Substitutions in a minibinder designed against the putative N-acetyltransferase YafP

Target, YafP from Planctomycetales (possibly a single domain of the protein): MPDVVPHIRRAQPQECTTISALGIRSKSHWNYSSQMMATFRSELTLLAEDIQKRRVYVVTIDNTIVGYYSLREIDSKAIELEHLFVDPDYLKRGYGSQMFHHAMEVIKSKGFSRLVIQSDPNASGFYEKLGIPLVKKISSSIPGRSIPCFEKILQTD

Starting minibinder, 66 residues: SEEEERIRAPEAVFARMSPEELDRYVEEVMPGLKVEAIKNPRKRRRYVARALLAFLAQRPDRRDRQ

Structure prediction before any mutation:
């Protein structure tokens, strides 16, 4: 039943609290220790000004935010898909893939030619299934943790 | 004061939230912060706003990385 149609739009600055809480809930879904989650909470908390300064998009179902992604420019040609989170209660419904494809359209429309992703290790399978090349693993600030790095060259017309 | 000016933006965001929504936000973002004793809604929002800015001030300059 495709009764529910997701809508993707720019985040509004006042939605920063909902977005922050969603990102933290999504991260905690991977059963990280409370010590690790304390670190992630500060890095995942966005203020209204962060929403204004960054390219942040939300996916909504009946006006409820169920996921978000953010883009960070590295330079004039390269951009990072910094965050891509789905509310754990809405997993396995295609919203992650829909946000990714929407992000690709935004990135191409802005003229960027290289995508960079530093993925949570638990999410690397998502990017692998999307066909995005794994190019390296880098050390995390957390001992013993490696961050898979994906990169894609985007075709321009 | 400088502190009062800095907390106005997060305070304004919190003013759009119900008390229950604010409490859930605190549980998610700052689970050690105790807000139950502050019954006045404006004082509670202001307390949370101050705590939030202090929490984020300790964040490293690497907030774009995970």
């Amino acid at each position: 039943m495709p009764d529910v149609v997701p809508h993707i739009r720019r985040a509004q600055p006042q939605e920063c609290t909902t977005i922050s809480a969603l990102g933290i809930r999504s991260k905690s879904h991977w059963n990280y220790s409370s010590q690790m989650m304390a670190t992630f909470r500060s890095e995942l908390t966005l203020l209204a000004e962060d929403i204004q300064k960054r390219r942040v998009y939300v996916v909504t179902i009946d006006n409820t935010i169920v996921g978000y992604y953010s883009l960070r420019e590295i330079d004039s040609k390269a951009i990072e898909l910094e965050h891509l989170f789905v509310d754990p209660d809405y997993l396995k419904r295609g919203y992650g893939s829909q946000m990714f494809h929407h992000a690709m359209e935004v990135i191409k429309s802005k003229g960027f030619s290289r995508l960079v992703i530093q993925s949570d290790p638990n999410a690397s399978g998502f990017y692998e299934k999307l066909g995005i090349p794994l190019v390296k693993k880098i050390s995390s600030s957390i001992p013993g943790r490696s961050i898979p790095c994906f990169e894609k060259i985007l075709q321009t017309d | 004061s400088e502190e009062e000016e800095r907390i106005r933006a997060p305070e304004a965001v919190f003013a759009r939230m119900s008390p229950e929504e604010l409490d859930r936000y605190v549980e998610e973002v700052m689970p050690g912060l105790k807000v139950e004793a502050i019954k006045n809604p404006r004082k509670r929002r202001r307390y949370v706003a101050r705590a939030l800015l202090a929490f984020l001030a300790q964040r490293p300059d690497r907030r774009d990385r995970q």

The site centred on two helical stretches of the target, Gln14 to Arg25 and Thr39 to Glu43, and the loop carrying Thr45 and Leu47. The binder's first two helices lay against the former stretch, while its third met the latter and the loop. All structures were models, and every judgement of binding came from a prediction about the interface, not from experiment. Each variant was compared with the parent sequence, the best design up to that point.

1. The first variant was E28M/R59K/R63K/R65N. Binder Glu28 had rested on target Ala21 and Arg25, and Arg59 had hydrogen-bonded to the target backbone at Ser42 and Thr45. Arg63 lay near target Arg54, and Arg65 grazed target Glu43. The variant ranked far lower. Met28 added contact with target Ile24, but Lys59 lost both hydrogen bonds, a plausible cost that could not be separated from the other substitutions.

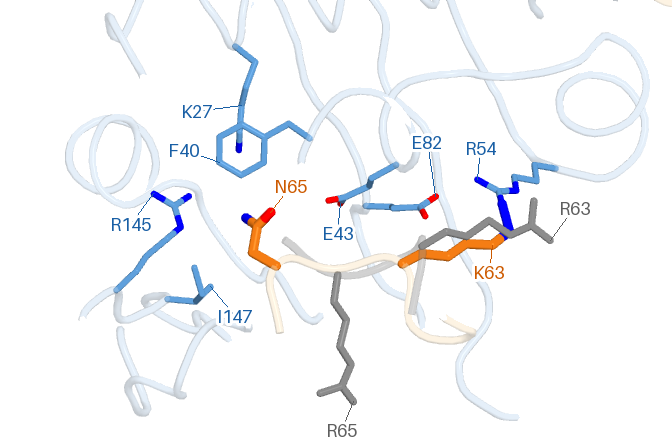
R65N and R63K near target Lys27, Glu43 and Arg54, with the old binder laid onto the new pose (old side chains gray, new ones orange, target residues blue). Throughout, dashed lines are the polar contacts of just the one model drawn; the text follows the consensus of the predictions, so the two can differ.

2. R16G removed a first-helix side chain that lay against target Gln14. The ranking was essentially unchanged, and the parent sequence was kept. Gly16 made no lasting contact, suggesting that the arginine had contributed little.

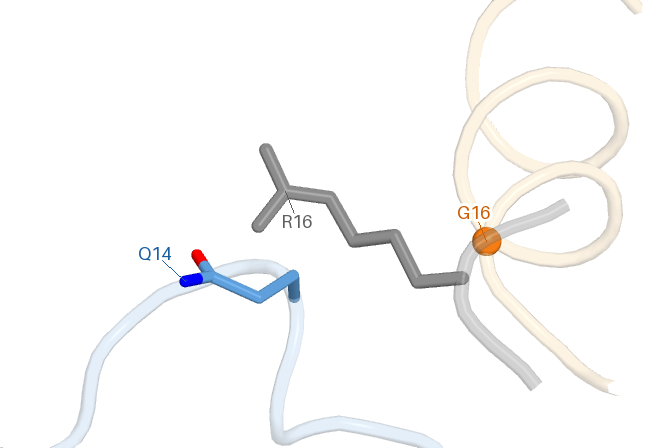
R16G beside target Gln14.

3. In V29L/F55N/D64S/Q66K, the main contact concerned was that of binder Phe55 with target Arg41 and Ser42. Val29 and Gln66 had only brushed the target, and Asp64 had no steady partner. This combination ranked far lower. No reliable binding mode was predicted, so the cause could not be located.

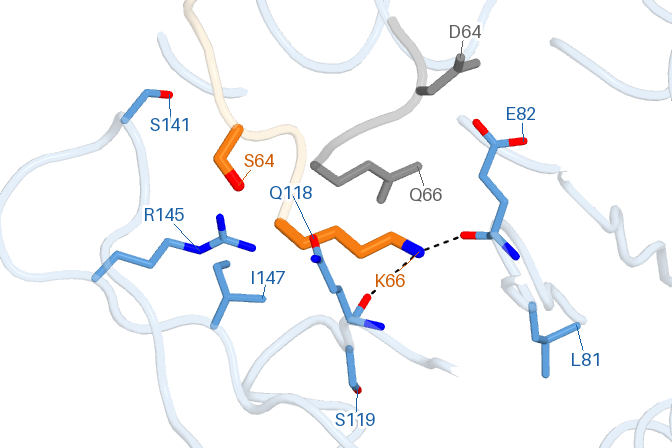
Q66K and D64S with target Glu82, Gln118, Ser141 and Arg145.

4. L56V shortened a third-helix residue that sat against target Thr45 and Leu47. It ranked higher and became the parent sequence. Valine kept both contacts, while binder Arg59 traded its hydrogen bond to target Ser42 for contact with Glu43 and a salt bridge to Asp50. Binder Glu28 also paired with target Arg25. The smaller side chain may have let the helix settle more favorably against the loop.

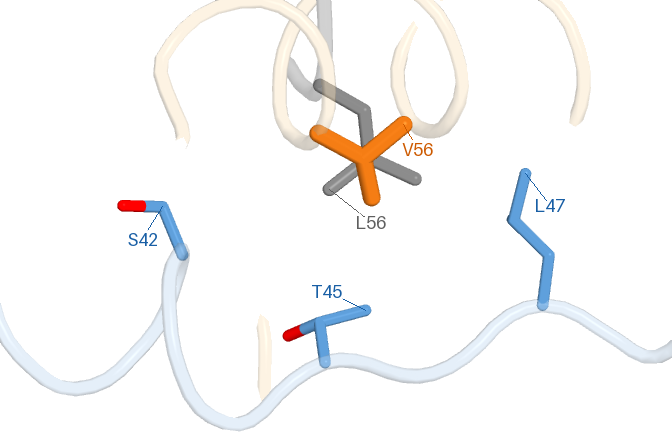
L56V with target Ser42, Thr45 and Leu47.

5. E4D/V29N/P41R/P60A altered two binder residues without steady target contacts, Glu4 and Pro41, along with Val29, now against target Ile24 and Thr45, and Pro60, against target Glu43. The result was a far lower ranking, with no dependable pose. A polar asparagine might have suited Ile24 poorly, or the loss of two prolines might have loosened the binder's backbone.

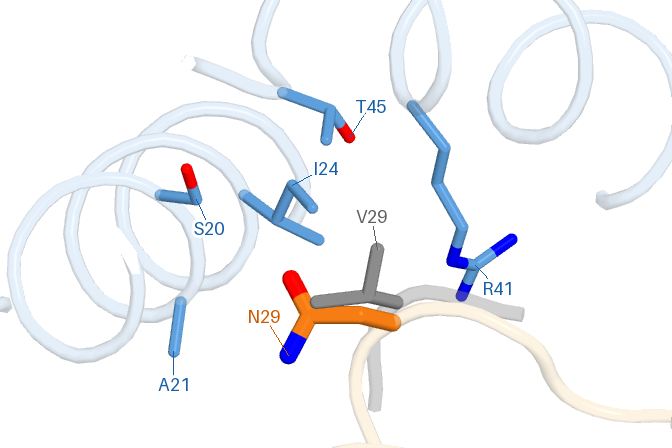
V29N near target Ile24 and Thr45, with the variant laid onto the earlier design's pose.

6. The next variant was A9E/E28I/F55Q/D64R. Binder Ala9 had been free of steady contacts, Glu28 salt-bridged target Arg25, Phe55 covered target Arg41, Ser42 and Thr45, and Asp64 now hydrogen-bonded to the target backbone at Ser141. Ranking higher, this variant replaced the parent sequence. Glu9 hydrogen-bonded to the backbone of target Ala48 and Glu49, despite the latter's like charge. Ile28 gave up the salt bridge but added nonpolar contact with target Ile24, Gln55 hydrogen-bonded to target Thr45, and Arg64 only skimmed Ser141. No single substitution could be credited.

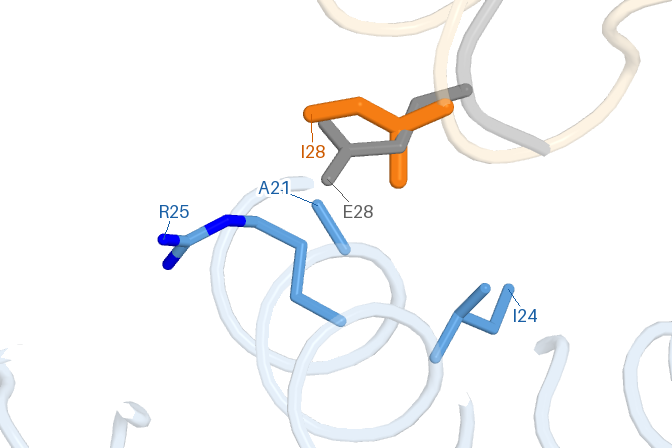
E28I with target Ala21, Ile24 and Arg25.

7. R62I replaced a loop arginine that formed a salt bridge with target Glu82 while lying against target Arg72. The variant ranked about level with the parent sequence, which stayed. Ile62 scarcely reached Arg72, so an attraction and a repulsion had disappeared together and perhaps cancelled.

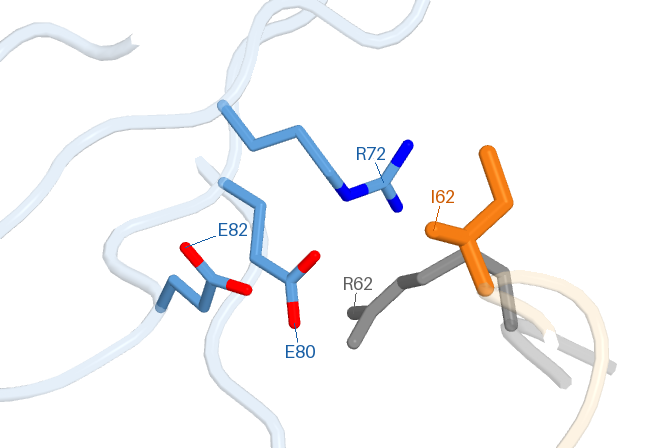
R62I with target Arg72, Glu80 and Glu82.

8. L52F enlarged a third-helix residue in contact with target Leu47. It ranked far lower. Phe52 touched target Thr45 as well as Leu47, but binder Glu9 lost its hydrogen bonds. The ring probably disturbed the fit around the loop, outweighing any benefit of more contact.

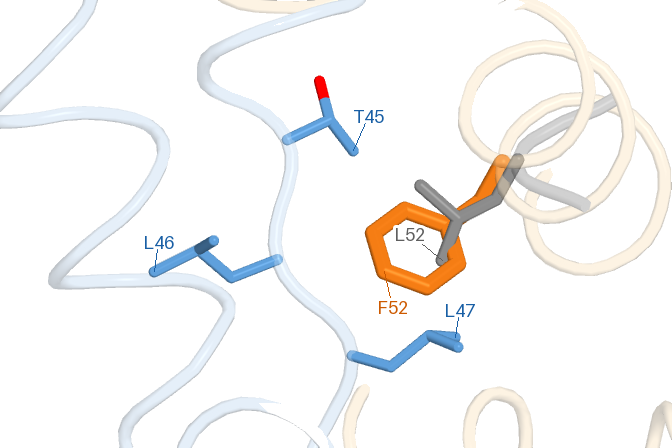
L52F with target Thr45, Leu46 and Leu47.

9. M17T/Y25M/L52V/R62K changed binder Met17 and Tyr25, both against target Thr17, together with Leu52 on target Leu47 and Arg62 by target Arg72 and Glu82. The variant fell far below the parent sequence in rank. The pose shifted, binder Thr17 and Val52 had no steady contacts, and the Glu9 hydrogen bonds and the salt bridge to Glu82 were absent. Shrinking several packing residues at once probably left the binder poorly seated.

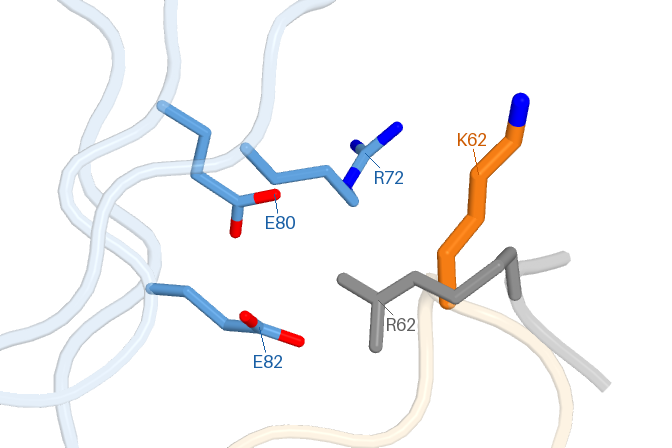
R62K with target Arg72, Glu80 and Glu82.

10. R59H concerned a binder loop residue that touched target Ser42 and Glu43, hydrogen-bonded to the Thr45 backbone and paired with Asp50, close to Arg54. The histidine variant ranked lower. The pose moved, His59 retained only Ser42, and binder Pro60 and Arg62 lost contacts too. Shorter and largely uncharged, histidine presumably could not span the same polar partners.

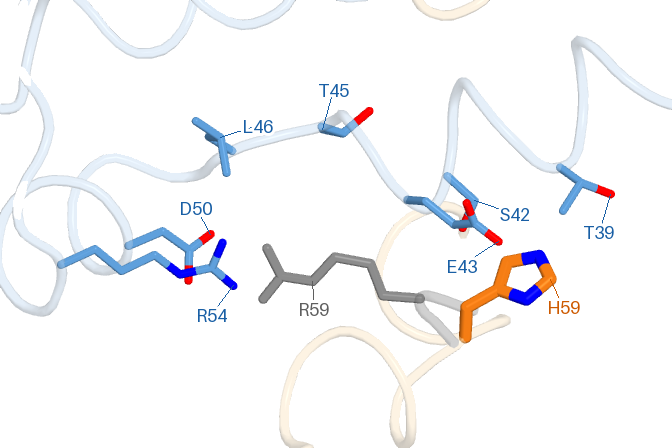
R59H with target Ser42, Glu43, Thr45, Asp50 and Arg54.

11. E2R/E9A/M17L/I28E restored two starting residues and changed two others. Binder Glu2 had no steady contact, Glu9 bonded to target Ala48 and Glu49, Met17 lay on target Thr17, and Ile28 on target Ala21, Ile24 and Arg25. The rank hardly moved, and the parent sequence was retained. Ala9 made no steady contact, Leu17 only grazed the target, and Glu28 recovered its salt bridge. The Glu9 hydrogen bonds therefore seemed dispensable, and their loss alone was unlikely to explain variants 8 and 9.

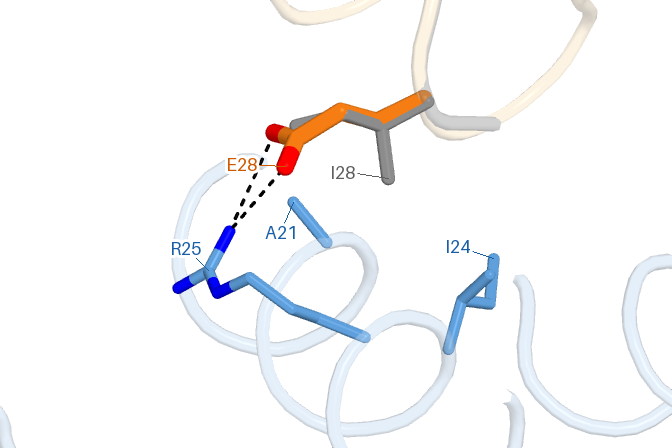
I28E with target Ala21, Ile24 and Arg25.

12. R62Y put an aromatic ring in place of the arginine beside target Arg72 and Glu82. It ranked neither appreciably higher nor lower, leaving the parent sequence in place. Tyr62 lay against Arg72 without a salt bridge, again implying that the pairing with Glu82 was not essential.

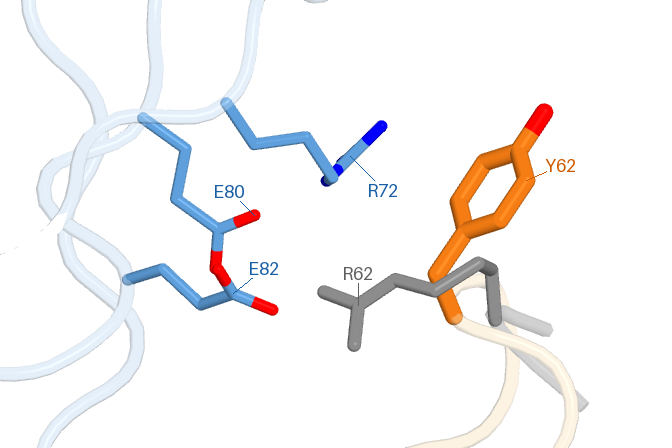
R62Y with target Arg72, Glu80 and Glu82.

13. In V13Y/R16Y/Q55Y/Q58S, binder Val13 had packed against target Cys16 and Gln55 had hydrogen-bonded to target Thr45, while Arg16 and Gln58 lightly touched target Gln14 and Ser42, respectively. A far lower ranking followed. Tyr13 lost Cys16, Tyr16 lay on target Gln14 and Ala48, Tyr55 bonded to the Ser42 backbone, and Ser58 lost contact. Three added rings may have been too bulky, although none was tested alone.

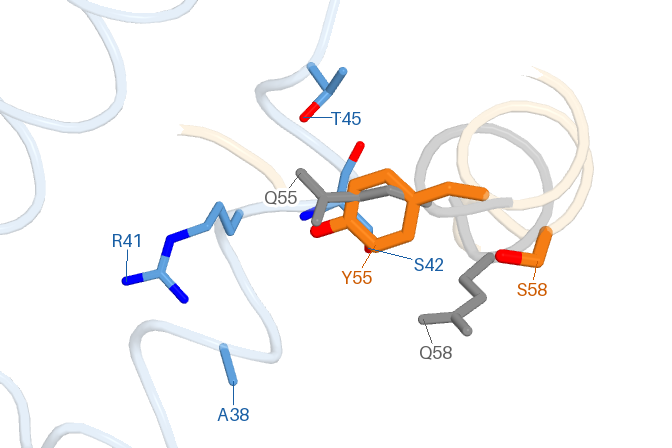
Q55Y and Q58S with target Ala38, Arg41, Ser42 and Thr45.

14. E9I/V29F/P60Y/R62D replaced binder Glu9 (by target Ala48 and Glu49), Val29 (on Ala21 and Ile24), Pro60 (on Glu43) and Arg62 (by Arg72 and Glu82). The variant ranked far lower and could not be placed on the target with confidence. Because positions 9 and 62 had tolerated other changes, the rings at 29 and 60 were likelier causes, though Asp62 might also have repelled Glu82.

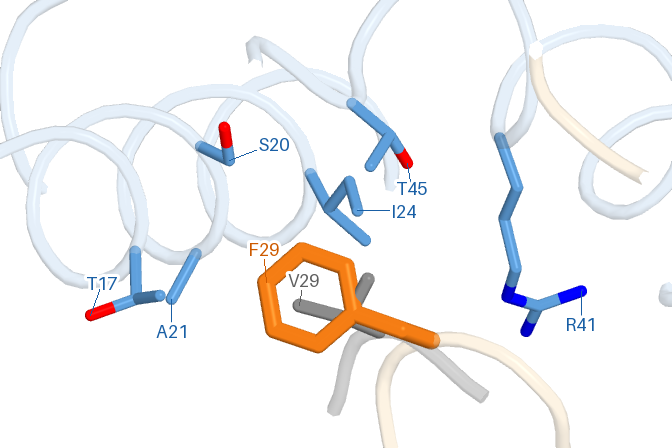
V29F with target Ser20, Ala21, Ile24 and Thr45.

15. P31R exchanged a loop proline that rested on target Arg41. This single substitution ranked far lower, and the modelled pose became unreliable. An arginine here could have repelled Arg41, besides removing the proline's restraint on the loop.

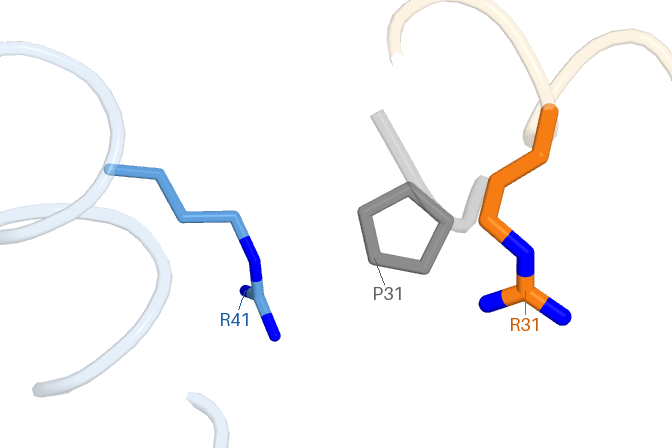
P31R beside target Arg41, with the variant laid onto the earlier design's pose.

16. Y25F removed the hydroxyl from a second-helix tyrosine lying against target Thr17. The variant ranked far lower, with no trustworthy pose. The contacts did not explain this, since the parent's tyrosine showed no hydrogen bond to the target.

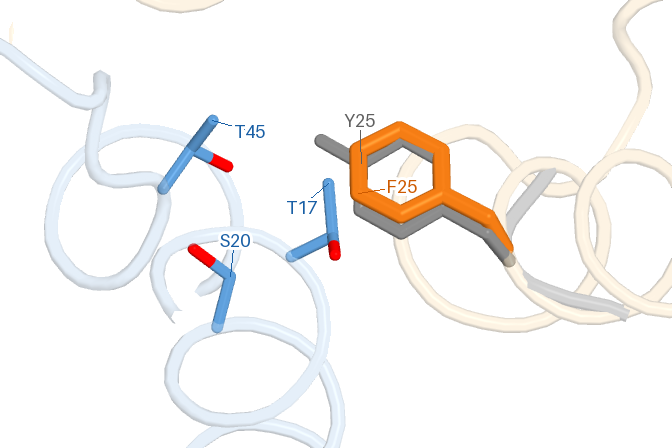
Y25F near target Thr17, Ser20 and Thr45, with the variant laid onto the earlier design's pose.

The best design was variant 6, which carried A9E/E28I/F55Q/L56V/D64R relative to the start, ranked far higher than it and had a confidently predicted interface: SEEEERIREPEAVFARMSPEELDRYVEIVMPGLKVEAIKNPRKRRRYVARALLAQVAQRPDRRRRQ

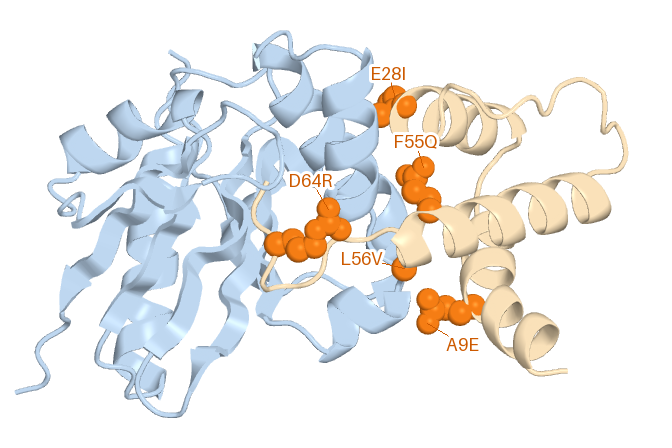
The final complex, with the target pale blue, the binder pale orange and side chains that differ from the start shown as orange spheres.

The predictions favored modestly sized aliphatic residues against target Thr45 and Leu47, namely leucine at binder position 52 and valine at 56. Beside them, they favored arginine at 59, long enough to reach both the Thr45 backbone and Asp50. Tyrosine at 25, against target Thr17, and proline at 31, against target Arg41, were each sensitive to the single substitution tried. Val29 on target Ala21 and Ile24, and Gln55 bonded to Thr45, also belonged to the preferred interface, although they were only ever changed alongside other residues. Positions 9, 16, 28 and 62 allowed more freedom. The changes to avoid were aromatic bulk at 52, a shorter side chain at 59, loss of the hydroxyl at 25 and arginine in place of the proline facing Arg41.